Student: The target is a serine hydrolase family protein from Betaproteobacteria: MNGLADPVLVVPGLNGSGPTHWQSWIEALIGAQRVEQDDWTRPDIDLWSARVEQAILAQTRAVWLVAHSFGCLASVVAASRQAGRIAGALLVAPASPDKFGITARIPDTPLPFPAVLAASRNDPWMKFMSAAHWAERWDARLVDLGEAGHVNTESGHGPWPAGLELFRQLQASAPVMTGSLQA

The starting design is a 66-residue minibinder: SDDDVEFTPAEINNGVDWFVRMAKADDGELARQIMKLYRDFLKENDDPDDIEAREKLLKKFLRAAQ

Here is the predicted structure of the unmutated complex.
Amino acid sequence: MNGLADPVLVVPGLNGSGPTHWQSWIEALIGAQRVEQDDWTRPDIDLWSARVEQAILAQTRAVWLVAHSFGCLASVVAASRQAGRIAGALLVAPASPDKFGITARIPDTPLPFPAVLAASRNDPWMKFMSAAHWAERWDARLVDLGEAGHVNTESGHGPWPAGLELFRQLQASAPVMTGSLQA
Amino acid sequence: SDDDVEFTPAEINNGVDWFVRMAKADDGELARQIMKLYRDFLKENDDPDDIEAREKLLKKFLRAAQ
């Protein structure tokens, strides 16, 4: 490729990610783009995944996804529809689809792109063993964050060098053979 | 450790600017620590744009935020 950096999309969860959230720190640090939602308080998998899909399709290069909570679910749905456009995905503290009644809506097959699922042992939005189960279904690498809460501002996750390193490890492990979008 | 993380020059500048911006908007203990580190950096460095000095500052910010 001509040296252009692949785009990175930040995909927040419920209530968005405020200015001190780790996703906002990463966005500022590396120049990522944020996927916007019409209503951050209304988790609708159809509407949210459509916005993520639109953001993917707006890019002329394969994208990296950096998602949190419900944004992880929206990202998996959107990315599965656009799998040839995804360089890889970092899925941090996904919310359980059971809590939203949408388990049947979530792909439960291997993701056709590199993925890391970073899970917290005391996440109120998804039990760790459920996260391990989804990581196995998605063929994503499970990373144990310890007792990291929901990995948000309230759990102390503003600037988060460890999270950036997880993303860099994901990028380093991904195949380099494709830098252009597929038709 | 955060001391082992490598940053590009752009990331160094973006990171320093982010911390200073957030600290100016807040009134907590971390914000005060960040502003003290930034004031000391300005006193200690004739060229506040020196990338090596800014990288050291960024690592101090990250340590304070730990």
């Amino acid at each position: 490729m001509n040296g252009l950096a692949d785009p990175v999309l930040v995909v927040p969860g419920l209530n968005g990610s405020g200015p001190t959230h780790w996703q906002s720190w990463i966005e500022a640090l590396i120049g990522a783009q944020r996927v916007e939602q019409d209503d951050w308080t209304r988790p609708d998998i159809d509407l949210w995944s459509a916005r993520v899909e639109q953001a993917i399709l707006a890019q002329t290069r394969a994208v990296w996804l950096v998602a949190h909570s419900f944004g992880c679910l929206a990202s998996v749905v959107a990315a599965s529809r656009q799998a040839g456009r995804i360089a890889g995905a970092l899925l941090v503290a996904p919310a359980s689809p059971d809590k939203f009644g949408i388990t049947a809506r979530i792909p439960d097959t291997p993701l056709p792109f590199p993925a890391v699922l970073a899970a917290s042992r005391n996440d109120p939005w998804m039990k760790f063993m459920s996260a391990a189960h989804w990581a196995e279904r998605w063929d994503a690498r499970l990373v144990d964050l310890g007792e990291a809460g929901h990995v948000n501002t309230e759990s102390g996750h503003g600037p988060w060098p460890a999270g950036l390193e997880l993303f860099r490890q994901l990028q380093a492990s991904a195949p380099v053979m494709t830098g252009s979008l597929q038709a | 450790s955060d001391d082992d993380v490598e940053f590009t020059p752009a990331e160094i500048n973006n990171g320093v600017d982010w911390f200073v911006r957030m600290a100016k908007a807040d009134d907590g203990e971390l914000a005060r620590q960040i502003m003290k580190l930034y004031r000391d950096f300005l006193k200690e460095n004739d060229d506040p744009d020196d990338i090596e000095a800014r990288e050291k500052l960024l690592k101090k910010f990250l340590r304070a935020a730990q």

Tutor: All the structures and outcomes here are computed, with predicted complexes judged at their interface, and none is measured.

Student: What does N14M do, in the binder's first helix?

Tutor: It comes out far behind the starting design in the prediction. Asn14 hydrogen-bonds to the backbone of the target's Ala28 and Leu29 and rests against Leu29. Methionine touches both residues but has no amide to make those bonds. The binder's Val5 gains contact with target Pro161, evidently without compensating.

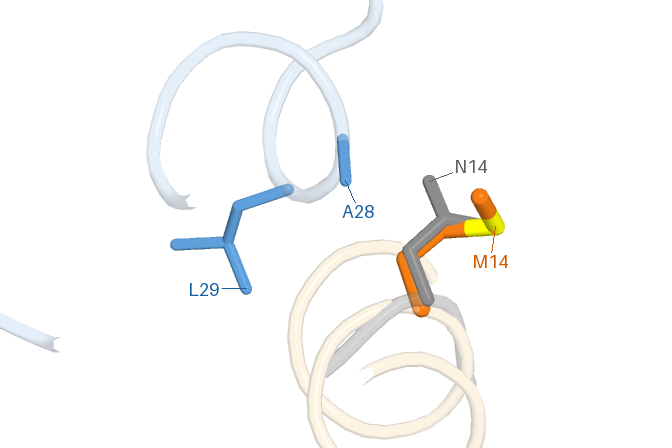
N14M beside target Ala28 and Leu29, with the old side chain gray, the new one orange and target residues blue. These views use one predicted model apiece and draw its polar contacts as dashes; only those that persist from model to model count as bonds in the text.

Student: And E11Q, in the same helix?

Tutor: This mutation is predicted to impair binding greatly. Glu11 lies against the target's Leu29 and Ile30 and forms a salt bridge with its Arg168. With glutamine, the binder has no reliable placement. The two side chains are similar in shape, which suggests that the negative charge matters.

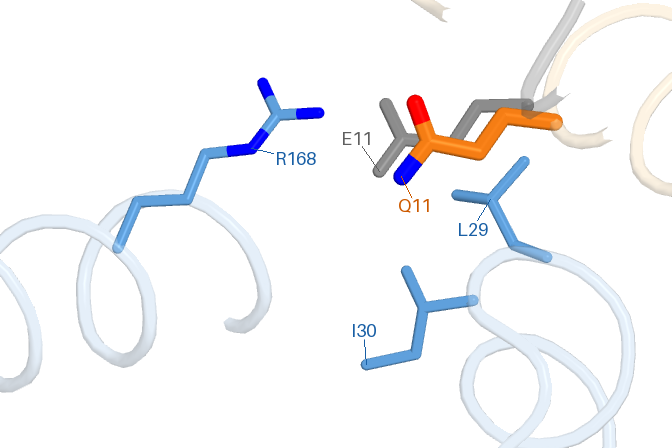
E11Q with target Leu29, Ile30 and Arg168.

Student: How does N14E fare?

Tutor: It falls far behind in the prediction. Glutamate touches target Ala28 and Leu29, but a charged carboxylate cannot donate hydrogen bonds, and the backbone bonds disappear. Elsewhere on the binder, Trp18 loses contact with Ala28, while Val5 picks up target Pro161.

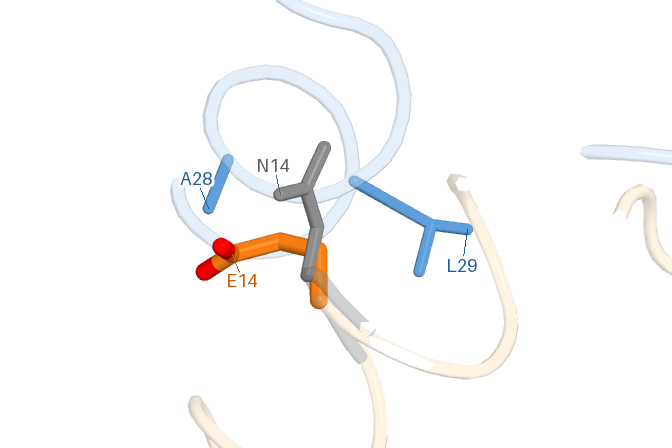
N14E with target Ala28 and Leu29.

Student: What about F7M, in the loop before the first helix?

Tutor: Predicted binding suffers badly. Phe7 sits against the target's Leu29 and Leu164, and methionine leaves the complex without a dependable arrangement. Although also hydrophobic, a flexible chain probably covers those leucines less well than a broad, rigid ring.

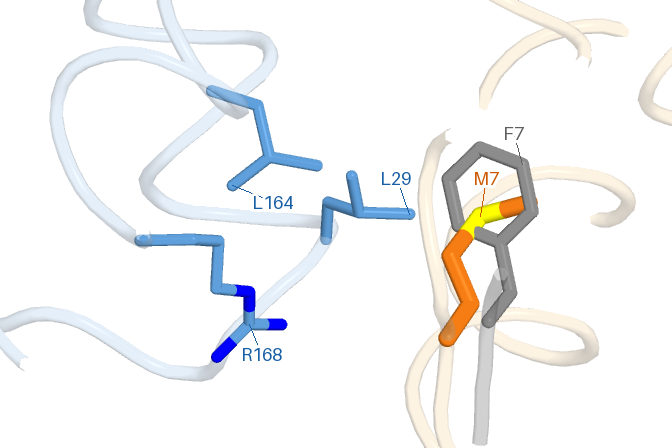
F7M with target Leu29, Leu164 and Arg168.

Student: The next step is F19L, in the first helix.

Tutor: That comes out well behind in the prediction. Phe19 rests on target Pro159, and with leucine the binder's position becomes uncertain. Aromatic faces pair well with proline rings, a fit that leucine may be unable to reproduce.

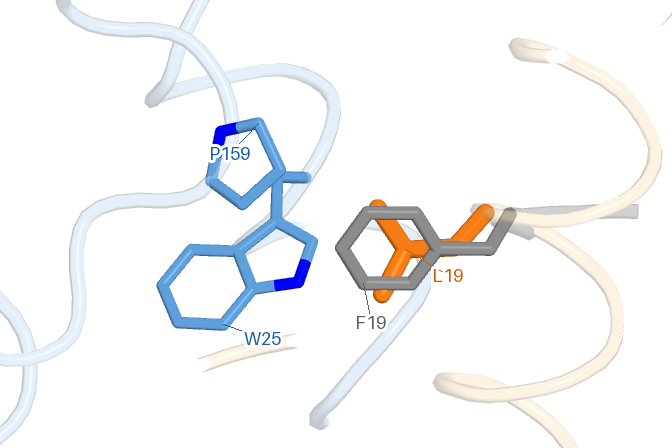
F19L with target Trp25 and Pro159.

Student: What happens with N14H?

Tutor: It is predicted to impair binding severely. Yet histidine keeps the backbone hydrogen bonds to target Ala28 and Leu29 and the packing against Leu29, and binder Val5 gains Pro161. The contacts don't explain the loss. All three replacements are larger than asparagine, so size may matter here.

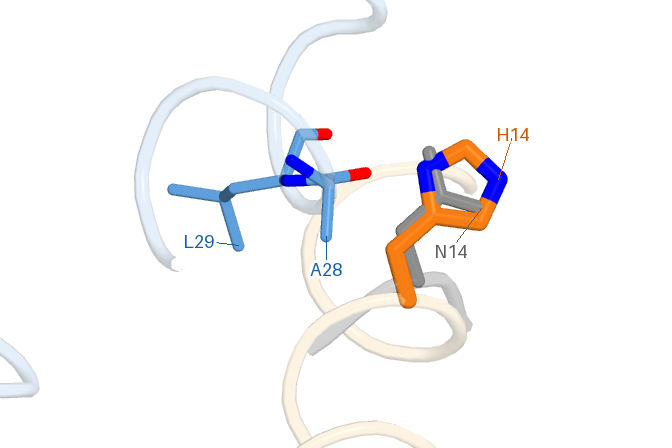
N14H with target Ala28 and Leu29.

Student: And F19Y?

Tutor: The prediction puts it far behind. Where phenylalanine lies on target Pro159, tyrosine yields no trustworthy complex. It only adds a hydroxyl, which may crowd the site or be buried without a partner. Taken with leucine, this suggests a need for an unsubstituted aromatic ring.

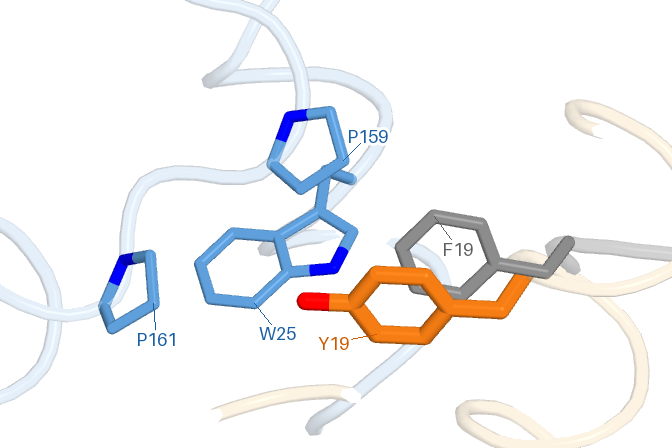
F19Y with target Trp25, Pro159 and Pro161.

Student: What does M22N do, further along that helix?

Tutor: It comes out about level in the prediction, so the starting design remains the current lead. Met22 leans on the target's Pro19, whereas the shorter, polar asparagine only grazes Pro19 and Thr20. That packing seems to contribute little.

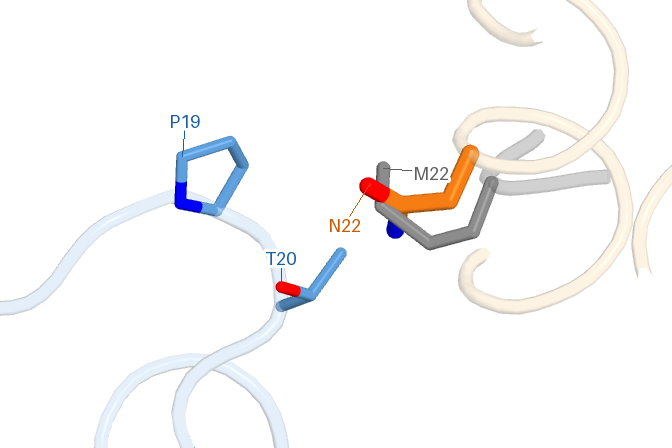
M22N with target Pro19 and Thr20.

Student: How about F7L?

Tutor: This is predicted to impair binding, though less drastically than methionine there. Leucine hardly reaches target Leu29 and Leu164, and the neighbouring binder residue Glu6 loses its backbone hydrogen bond with target Arg168. The phenyl ring may both cover the leucines and hold the loop in place.

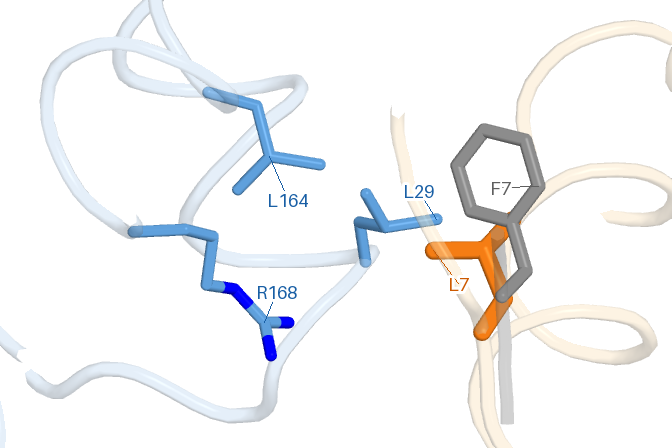
F7L with target Leu29, Leu164 and Arg168.

Student: What does V5I do, in the same loop?

Tutor: It comes out ahead in the prediction and becomes the current lead. Val5 only brushes the target's Pro161, Leu164 and Arg168, while isoleucine settles against Pro161 and Glu165. Its extra carbon probably closes a gap to that target helix while preserving valine's branched shape.

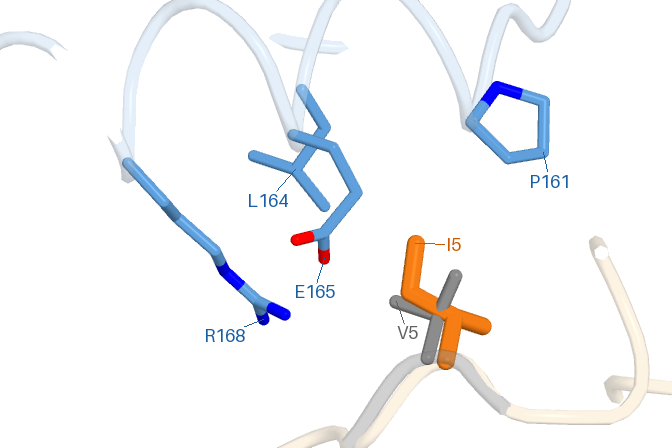
V5I with target Pro161, Leu164, Glu165 and Arg168.

Student: With Ile5 in place, what about F61L, in the third helix?

Tutor: Predicted binding is essentially unchanged, and the mutation is not kept. Neither phenylalanine nor leucine makes lasting contact with the target, so the interface has little to gain or lose directly.

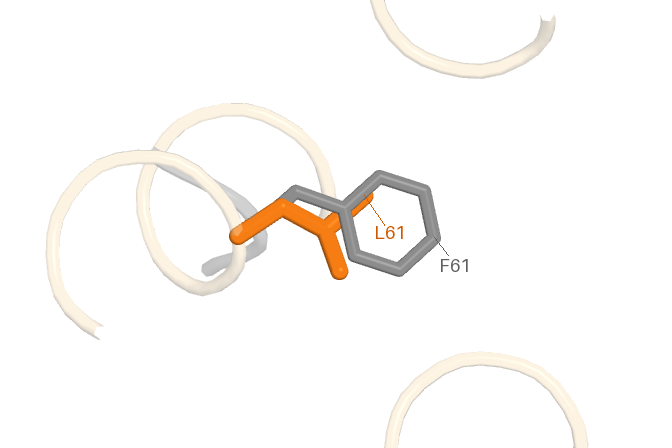
F61L, with no target residue near enough to be drawn.

Student: And next door, L62Q?

Tutor: That lands far behind the current lead in the prediction. Leu62 nestles against the target's Trp25 and Pro161, and glutamine leaves no convincing docked structure. A polar amide is probably a poor partner for those largely nonpolar rings.

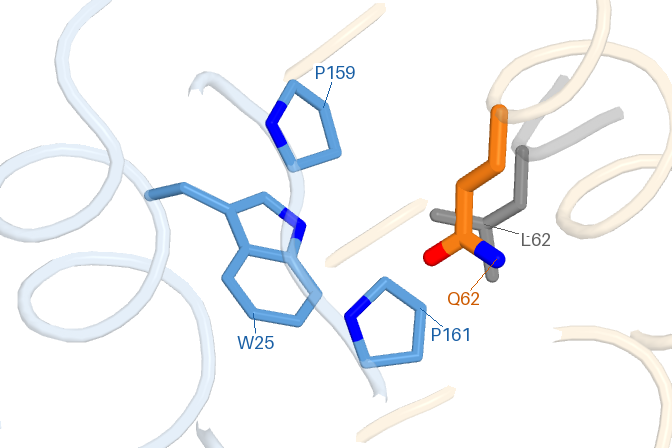
L62Q with target Trp25, Pro159 and Pro161.

Student: The next step is D2V, near the binder's amino terminus.

Tutor: It is predicted to improve binding, and joins Ile5 in the current lead. Both aspartate and valine touch target Pro161, but valine offers a nonpolar surface, which plausibly suits proline better than a charge does. The binder's Gln66 also gains contact with Pro161 as Leu62 loses it, so the benefit may not be purely local.

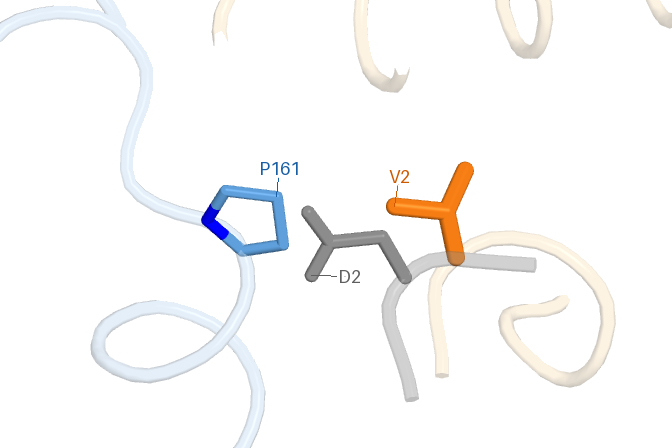
D2V with target Pro161.

Student: What does R21Y do, in the first helix?

Tutor: It comes out behind in the prediction. Arg21 just skims target Ala28, and tyrosine finds no consistent contact. Elsewhere, binder Phe7 gains target Leu164, and Pro161 trades binder Gln66 for Leu62. These shifts offer no clear reason for the decline.

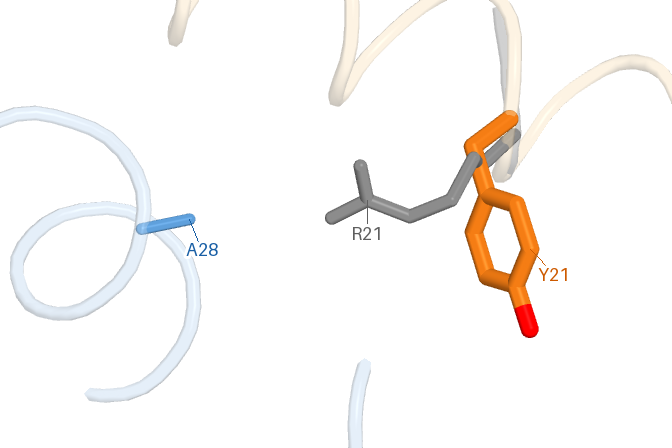
R21Y with target Ala28.

Student: How does E11D fare?

Tutor: The predicted loss of binding is large, and the binder's placement becomes unreliable. Aspartate keeps the charge but is a carbon shorter. It may be unable to reach target Arg168 while lying against Leu29 and Ile30, as glutamate does.

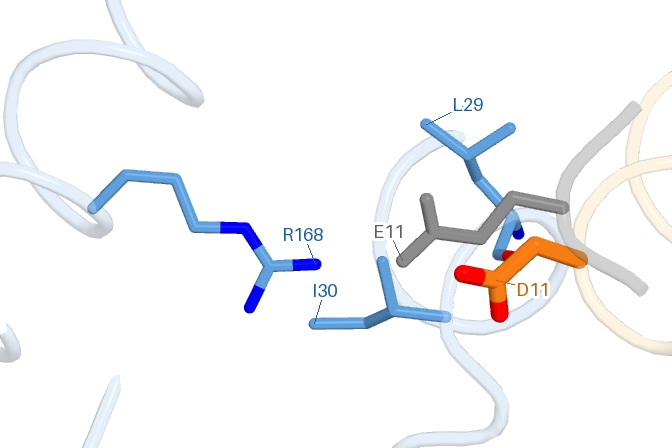
E11D with target Leu29, Ile30 and Arg168.

Student: What about L62D?

Tutor: It trails the current lead by a wide margin in the prediction. Leu62 now rests on target Trp25, and aspartate gives no credible complex. Burying a charge against that ring would be costly, and together with glutamine this points to a hydrophobic requirement.

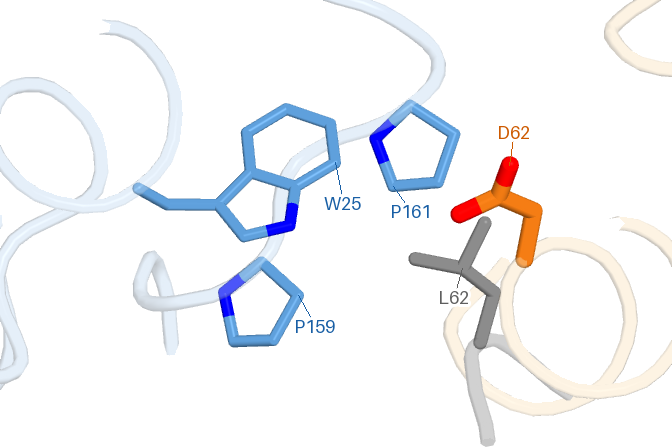
L62D with target Trp25, Pro159 and Pro161.

Student: And E11Y?

Tutor: This mutation is predicted to impair binding sharply, with no well-defined docking. Tyrosine is bulky and neutral, so it cannot replace the salt bridge to target Arg168, and it may fit poorly by Leu29 and Ile30. The three substitutions suggest that both glutamate's charge and its length count.

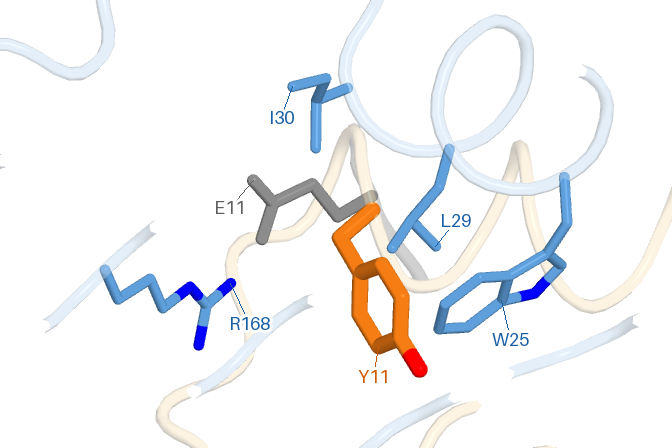
E11Y, laid onto the earlier design's pose, with target Trp25, Leu29, Ile30 and Arg168.

Student: Which design is best overall?

Tutor: The one carrying V5I and D2V, which comes out ahead of the start and has a confidently predicted interface: SVDDIEFTPAEINNGVDWFVRMAKADDGELARQIMKLYRDFLKENDDPDDIEAREKLLKKFLRAAQ

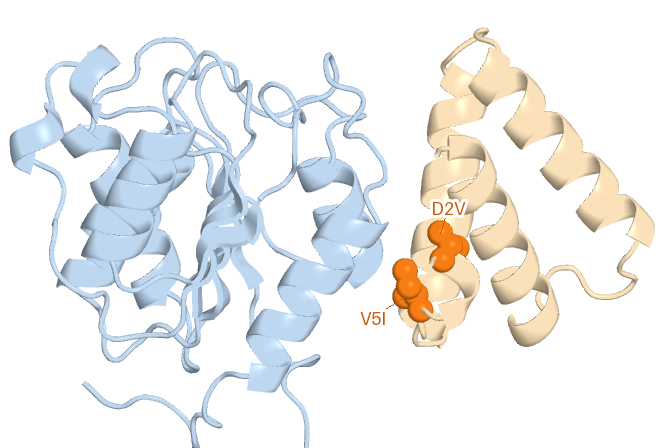
The whole final complex, with the target pale blue, the binder pale orange and the side chains that differ from the start as orange spheres.

Student: So what does this target want from a binder?

Tutor: The predictions favor close nonpolar packing, anchored by precisely sized polar side chains. Binder Glu11 supplies the salt bridge to target Arg168, which also hydrogen-bonds with the backbone at binder Glu6. Binder Asn14 supplies a compact amide for the target backbone at Ala28 and Leu29.

For packing, they favor phenylalanine at binder position 7 against target Leu29 and at 19 against Pro159, and leucine at 62 against Trp25. Binder Trp18 spans target Thr20, Trp25, Ala28 and Pro159, though its importance is untested. The gains come from branched hydrophobic residues, Val2 and Ile5, near target Pro161. Binder positions 22 and 61 each tolerate the one change tried.

The predictions argue against neutralizing or shortening Glu11, enlarging Asn14, replacing Phe7 or Phe19 even with similar residues, putting a polar side chain at 62, or using tyrosine at 21.